Interviewer: The target is a Bacteroidota protein containing a co-chaperone DjlA N-terminal domain: MQTKQTAHPLDKLLDTQQKKLAFFQNLILVAAADGRLDKDEGDFLVQIGQRLGLSYDDVRPIADNLSVLSFVVAADGLQRTLELQTLVQMMLQDGQIDPREYGLCLEYANRVGYNKQILDDMVTQLAGGAPDAGRNPPTVS

The starting binder is a nanobody: QVQLVESGGGLVQPGRSLRLSCAASGYPIMFHTAAWYRQAPGKQRELVASIDFLGRTNYADSVKGRFTISRDNGKNTVYLQMNSLKPEDTAVYYCNVKDGEYWGQGTQVTVSS

This is the structural model for those sequences.
């Protein structure tokens, strides 16, 4: 049996470069809304960019033009849900919830038309399916 | 393990130029602020230049118009182009990434006739 790196279901649904870049553009806009990027938010963006397979050359046009770019809500509700799921999975990957990462996830959820209850339900669902036994429910601040 | 390695320092005559490089390894730096600091003997370390993830720059008044900070995130590297060097620029120059979390060991710049 071939051992291969597990492909997350979201890899299939974020399967084009354009979808990945649009999602990442939205993330940068949320993270930098106050014109600043906290170091923990920067770490989170690095992790997400790597997870999406985006290089610096892929992302540089977004960073260079951020002042004229807008947050673009995906028209497909399944796409919006899967984008948020990607964020939540990345937030949960080390078994602990960083409050700044949670804050970014919450702001993203609000911008795409969800709310805190939907985000928290998703966190609970995805934490319950994670292979990391013993993970505690998230603590919100 | 994150490492920052500075290079490009040296002894130069007033009015000449140097280009400092800071190569980061072990962590991609593109979403973090990078900066150059300097410290002359007997003085406090001072900010020389910084560049944030959007490419916005800040400079100490003493170096504006002479120094240029830049970054090449594809090479995971930060640069300081230092033109029209003066004896007052003599110092150890330190690369800093992630708002003080990571520091290089420093590279000496000496400007003298």
């Amino acid at each position: 049996m071939q051992t291969k790196q597990t492909a997350h279901p979201l890899d299939k649904l974020l399967d084009t470069q354009q979808k990945k870049l649009a999602f990442f553009q939205n993330l940068i806009l949320v993270a930098a809304a106050d014109g600043r990027l906290d170091k923990d938010e920067g770490d989170f963006l690095v992790q997400i960019g790597q997870r999406l397979g985006l290089s610096y050359d892929d992302v540089r046009p977004i960073a260079d033009n951020l002042s004229v770019l807008s947050f673009v809500v995906a028209a497909d509700g399944l796409q919006r849900t899967l984008e948020l799921q990607t964020l939540v999975q990345m937030m949960l990957q080390d078994g602990q919830i960083d409050p700044r990462e949670y804050g970014l996830c919450l702001e993203y959820a609000n911008r795409v038309g969800y709310n805190k209850q939907i985000l928290d339900d998703m966190v609970t669902q995805l934490a319950g399916g994670a292979p990391d036994a013993g993970r505690n429910p998230p603590t919100v601040s | 393990q994150v490492q920052l390695v500075e290079s490009g320092g040296g002894l130069v005559q007033p009015g000449r130029s140097l280009r400092l490089s800071c190569a980061a390894s072990g962590y991609p730096i593109m979403f973090h602020t990078a900066a150059w600091y300097r410290q002359a003997p007997g003085k406090q370390r001072e900010l020389v230049a910084s560049i944030d993830f959007l490419g916005r720059t800040n400079y100490a008044d003493s170096v504006k118009g002479r120094f240029t900070i830049s970054r090449d995130n594809g090479k995971n590297t930060v640069y300081l182009q230092m033109n029209s060097l003066k004896p007052e620029d003599t110092a150890v120059y330190y690369c800093n990434v992630k708002d003080g979390e990571y520091w290089g060991q420093g590279t000496q710049v000496t400007v003298s006739s």

Numbering runs sequentially along each chain, with no antibody scheme. How does the design sit?

Designer: Every structure and outcome here is a computed prediction, unconfirmed by experiment. In the binder's CDR1, Phe31 rests among the target's Phe24, Ile28, Leu37, Gly42, Leu45 and Val46. The binder's Tyr27 and His32 hydrogen-bond to target Asp43, which also forms a salt bridge with Lys98 of CDR3. In CDR2, Phe53 and Leu54 meet hydrophobic side chains, while Arg56 hydrogen-bonds to the backbone of target Gly35.

Interviewer: What does F53W+L54Y do in CDR2?

Designer: The predicted effect is neutral. Trp53 keeps the target's Ala32 and Leu37 and adds Ile28 and Leu66, but Tyr54 only grazes Leu66, which the leucine lay against. A gain may offset a loss. The parent sequence stays.

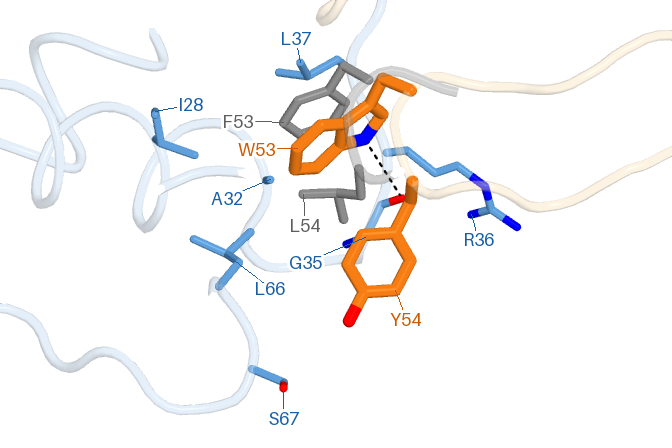
F53W+L54Y near target Ile28, Ala32, Leu37 and Leu66, with old side chains gray, new ones orange and target residues blue. Here and below, any dashes link polar atoms that lie close in one sampled model; the discussion ignores those that don't recur across predictions.

Interviewer: And F53Y+E101P?

Designer: It ranks far lower, with no reliable binding pose predicted. Phe53 lay against target Ala32 and Leu37, where a hydroxyl might lack a partner. CDR3's Glu101 only brushed target Lys39, but proline could distort that loop, so either may be responsible.

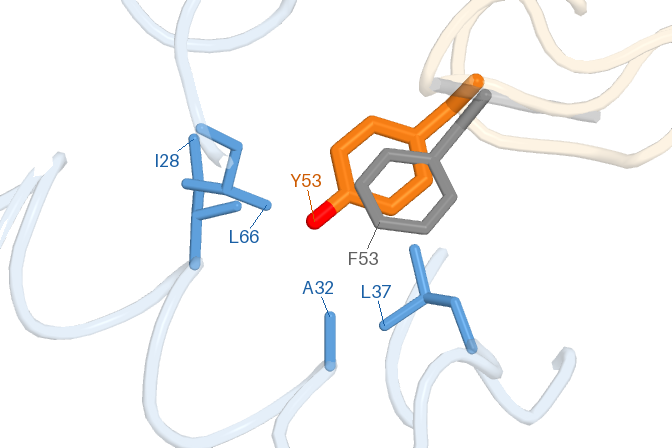
F53Y laid onto the earlier pose, near target Ile28, Ala32, Leu37 and Leu66.

Interviewer: What about R56E+K98N?

Designer: The predicted effect is negative, and the pose is uncertain. Glutamate cannot donate Arg56's hydrogen bond to target Gly35, and asparagine cannot replace Lys98's salt bridge to target Asp43. Either loss could matter.

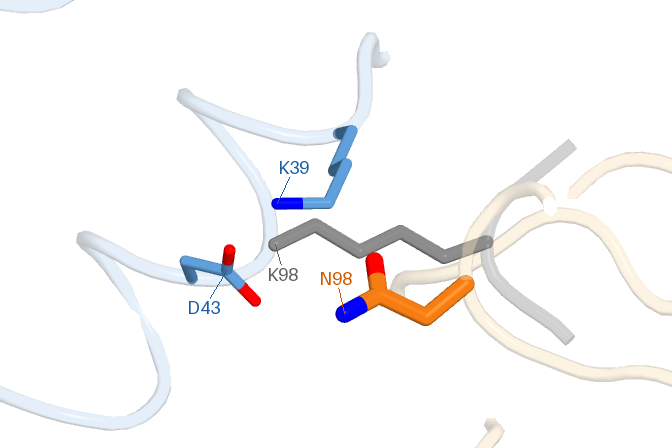
K98N beside target Lys39 and Asp43.

Interviewer: How does Y27H+F53Y fare?

Designer: Far lower than the parent sequence, without a dependable pose. Histidine is shorter than Tyr27 and may not reach target Asp43. Tyr53 now appears in two poor variants, which casts suspicion on its hydroxyl without isolating it.

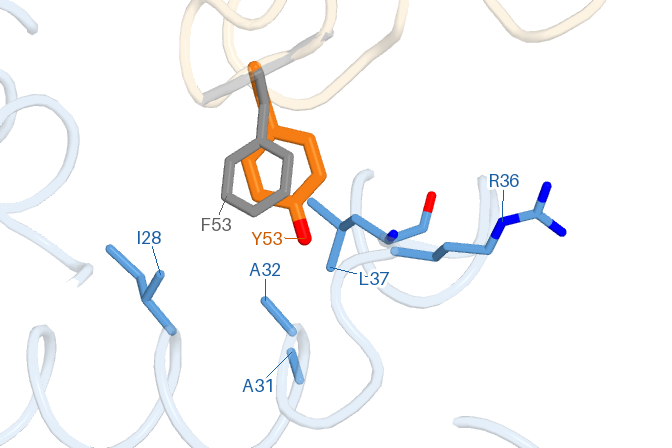
F53Y laid onto the earlier pose, near target Ile28, Ala32 and Leu37.

Interviewer: What happens with P28L in CDR1?

Designer: The ranking is essentially unchanged, so it is not kept. Pro28 touched target Val46, whereas leucine finds no stable partner. The binder's Tyr27 leaves Asp43 for the target's Gly49, Gln50 and Leu54 backbone, perhaps compensating.

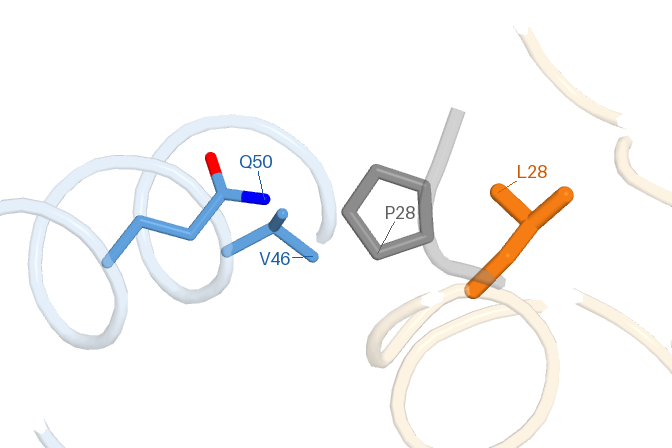
P28L near target Val46 and Gln50.

Interviewer: And L54F+D99E?

Designer: This variant ranks higher and becomes the parent sequence. Where the binder's Leu54 touched target Leu66, Phe54 lies against Ala32, Gly35 and Arg36, and the binder's Phe53 takes over Leu66. A flat ring plausibly suits that glycine-containing loop. Position 99 in CDR3 has no lasting contact before or after, though the two substitutions are not separated.

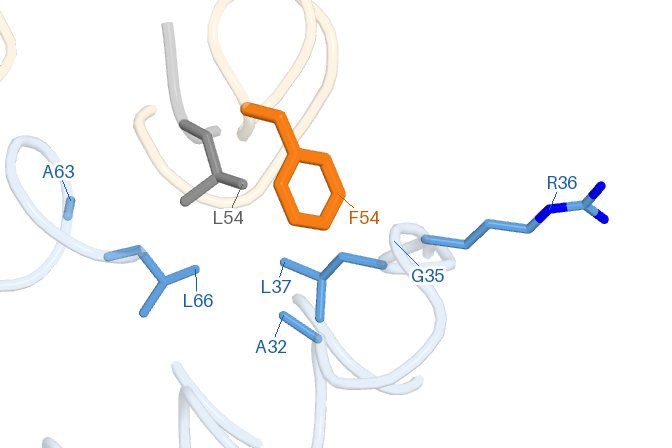
L54F among target Ala32, Gly35, Arg36 and Leu66.

Interviewer: What comes of P28L+H32F?

Designer: The predicted effect is positive, and both carry forward. Phe32 gives up histidine's hydrogen bond to target Asp43, but still covers Lys39, Gly42 and Asp43 and adds Val46. Leu28 keeps proline's contact with target Tyr56 and loses Val46. P28L was neutral earlier, which points toward the phenylalanine, although the background has changed.

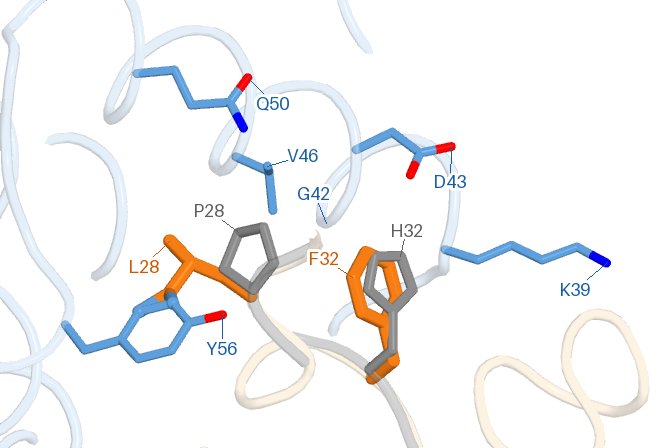
P28L+H32F with target Lys39, Gly42, Asp43, Val46 and Tyr56.

Interviewer: How about F32Y+E99R?

Designer: It ranks much lower. Tyr32 keeps the ring's contacts and hydrogen-bonds to target Asp43, while the binder's Tyr27 loses its bond there. Glu99 skimmed target Lys39, and Arg99 holds no contact. Charge repulsion or the cost of burying a hydroxyl might contribute, but the contacts do not explain so large a drop.

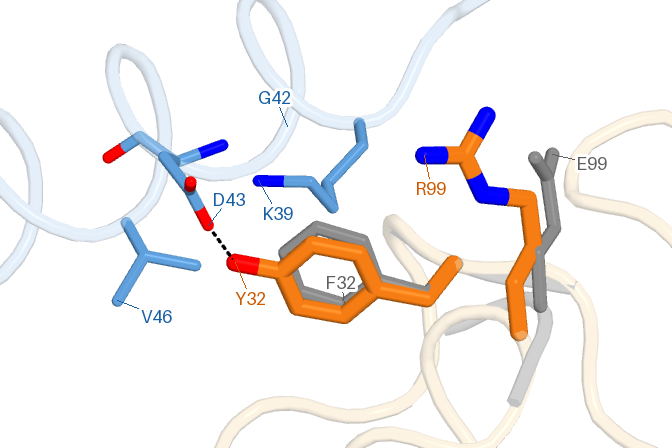
F32Y+E99R near target Lys39, Gly42, Asp43 and Val46.

Interviewer: And F32M by itself?

Designer: The predicted effect is strongly negative, with no convincing pose. Methionine is hydrophobic but flexible, so the helix surface around target Gly42 probably favors Phe32's rigid, flat face.

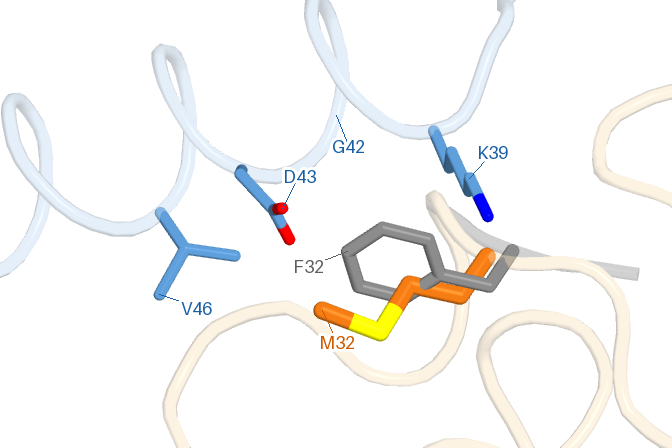
F32M beside target Lys39, Gly42, Asp43 and Val46.

Interviewer: What does M30L do in CDR1?

Designer: It ranks higher and joins the parent sequence. Met30 touched target Val59, while Leu30 settles against Tyr56 and Arg60. The binder's Tyr27 also trades its bond to target Asp43 for bonds to the backbone of Gly49 and Gln50. The branched side chain may seat the whole loop better.

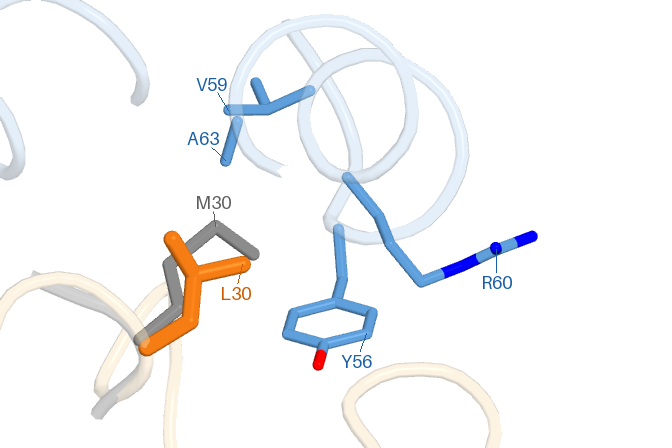
M30L near target Tyr56, Val59 and Arg60.

Interviewer: What about L28P+F54L?

Designer: The variant ranks far lower and has no trustworthy pose. In the parent sequence, Leu28 now touches the target's Val46, Tyr56 and Val59, and Phe54 spans Ala32, Gly35, Arg36 and Leu37. Both revert to smaller starting residues, suggesting that the design has come to rely on at least one of these patches.

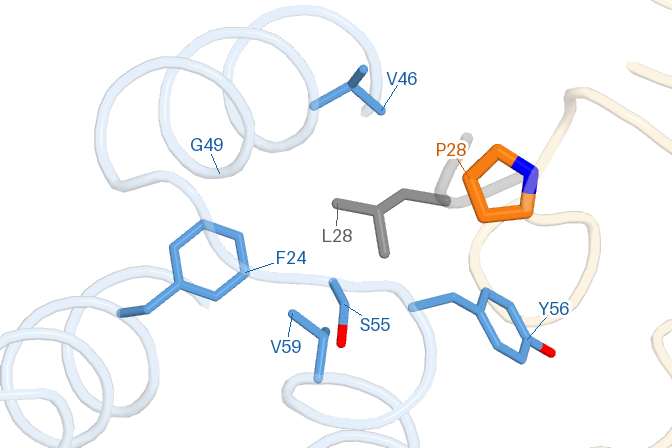
L28P laid onto the earlier pose, near target Val46, Tyr56 and Val59.

Interviewer: And F31I+F53Q?

Designer: A large negative effect is predicted, and the pose is unresolved. Phe31 filled the pocket of target Phe24, Ile28, Leu37 and Leu45, which isoleucine may underfill. Phe53 lay on target Leu37, Ala63 and Leu66, an unlikely home for polar glutamine. Their shares cannot be told apart.

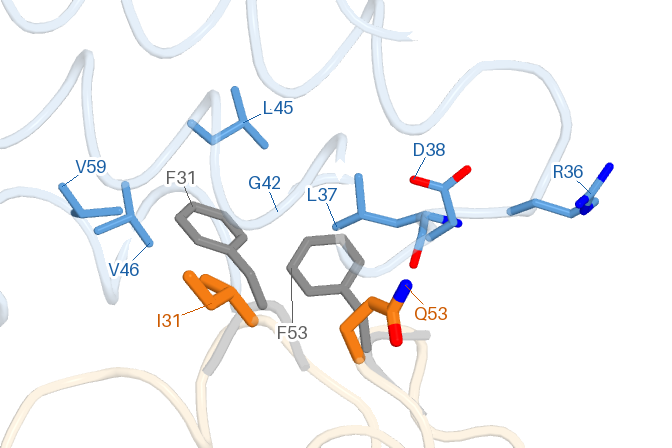
F31I+F53Q laid onto the earlier pose, near target Leu37, Leu45 and Val46.

Interviewer: How does F32L+F54Y compare?

Designer: It ranks much lower. Tyr54 keeps the ring's contacts and adds hydrogen bonds to the backbone of target Ala32, Arg36 and Leu37. Leu32, however, loses target Asp43 and Val46, and the binder's Leu28 slips off Tyr56 and Val59. Given F32M, losing the ring at 32 is the likelier cause, though Tyr54 is not cleared.

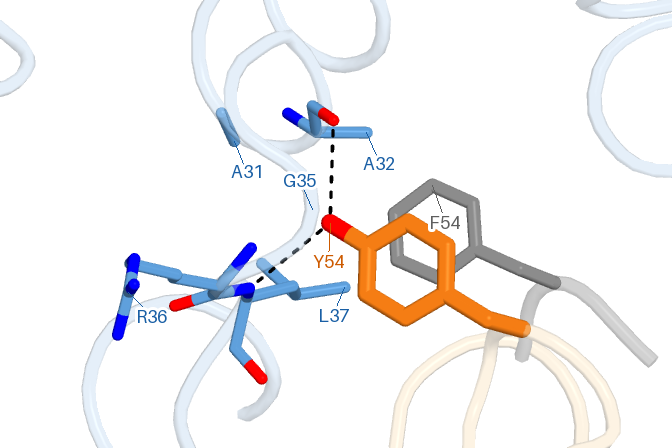
F54Y with target Ala32, Gly35, Arg36 and Leu37.

Interviewer: What of F31V+F32I?

Designer: The predicted effect is heavily negative, and no pose is well supported. Smaller, branched side chains replace the rings in the target's Phe24 pocket and over Gly42, probably leaving gaps at one or both sites.

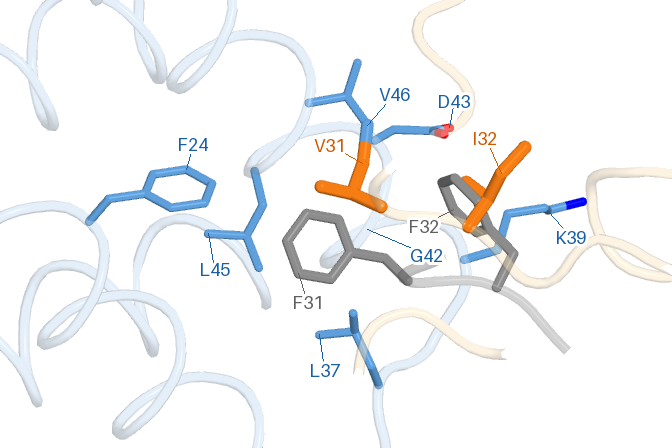
F31V+F32I near target Phe24, Leu37, Gly42 and Val46.

Interviewer: And Y27F?

Designer: It ranks far lower. The binder's Tyr27 nestled against the target's Val46, Gly49, Gln50, Leu54 and Ser55, hydrogen-bonding to the backbone of Gly49, Gln50 and Leu54. Phe27 retains only a bond from its own backbone to target Tyr56, and the binder's Leu28 and Leu30 lose contacts too. The hydroxyl appears to anchor the loop.

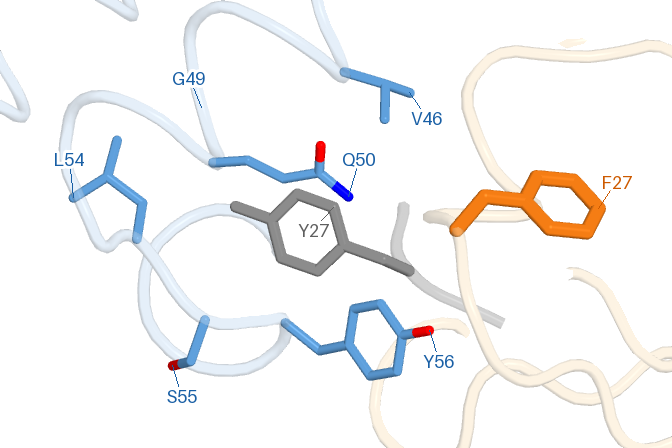
Y27F near target Gly49, Gln50, Leu54 and Tyr56.

Interviewer: Which design comes out best?

Designer: The one carrying P28L+M30L+H32F+L54F+D99E. It ranks far higher than the start, with a confidently predicted interface: QVQLVESGGGLVQPGRSLRLSCAASGYLILFFTAAWYRQAPGKQRELVASIDFFGRTNYADSVKGRFTISRDNGKNTVYLQMNSLKPEDTAVYYCNVKEGEYWGQGTQVTVSS

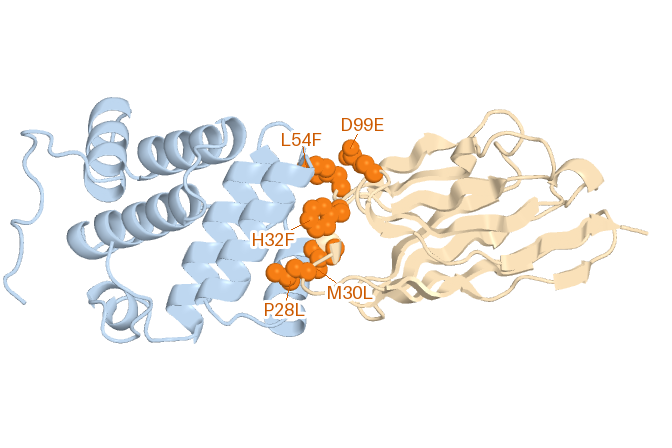
The final complex, with the target pale blue, the binder pale orange and side chains that differ from the start as orange spheres.

Interviewer: What does this target want from a binder?

Designer: The predictions favor a hydrophobic CDR1 with a polar anchor: Tyr27 bonding to the backbone around target Gly49, leucines at 28 and 30 against target Tyr56, Phe31 in the pocket, and Phe32 over target Gly42. In CDR2, they favor phenylalanines at 53 and 54 around target Leu37. The top design also keeps the binder's Arg56 on Gly35, Lys98 on Asp43, and framework Asn73 and Asn76 against target Tyr56.

They argue against removing Tyr27's hydroxyl or the ring at 32. From paired substitutions only, they also disfavor shrinking 31, placing tyrosine or glutamine at 53, and losing the positive charges at 56 and 98. Extra hydrogen bonds do not guarantee stronger predicted binding, since the variants with Tyr32 and Tyr54 that add them rank far lower.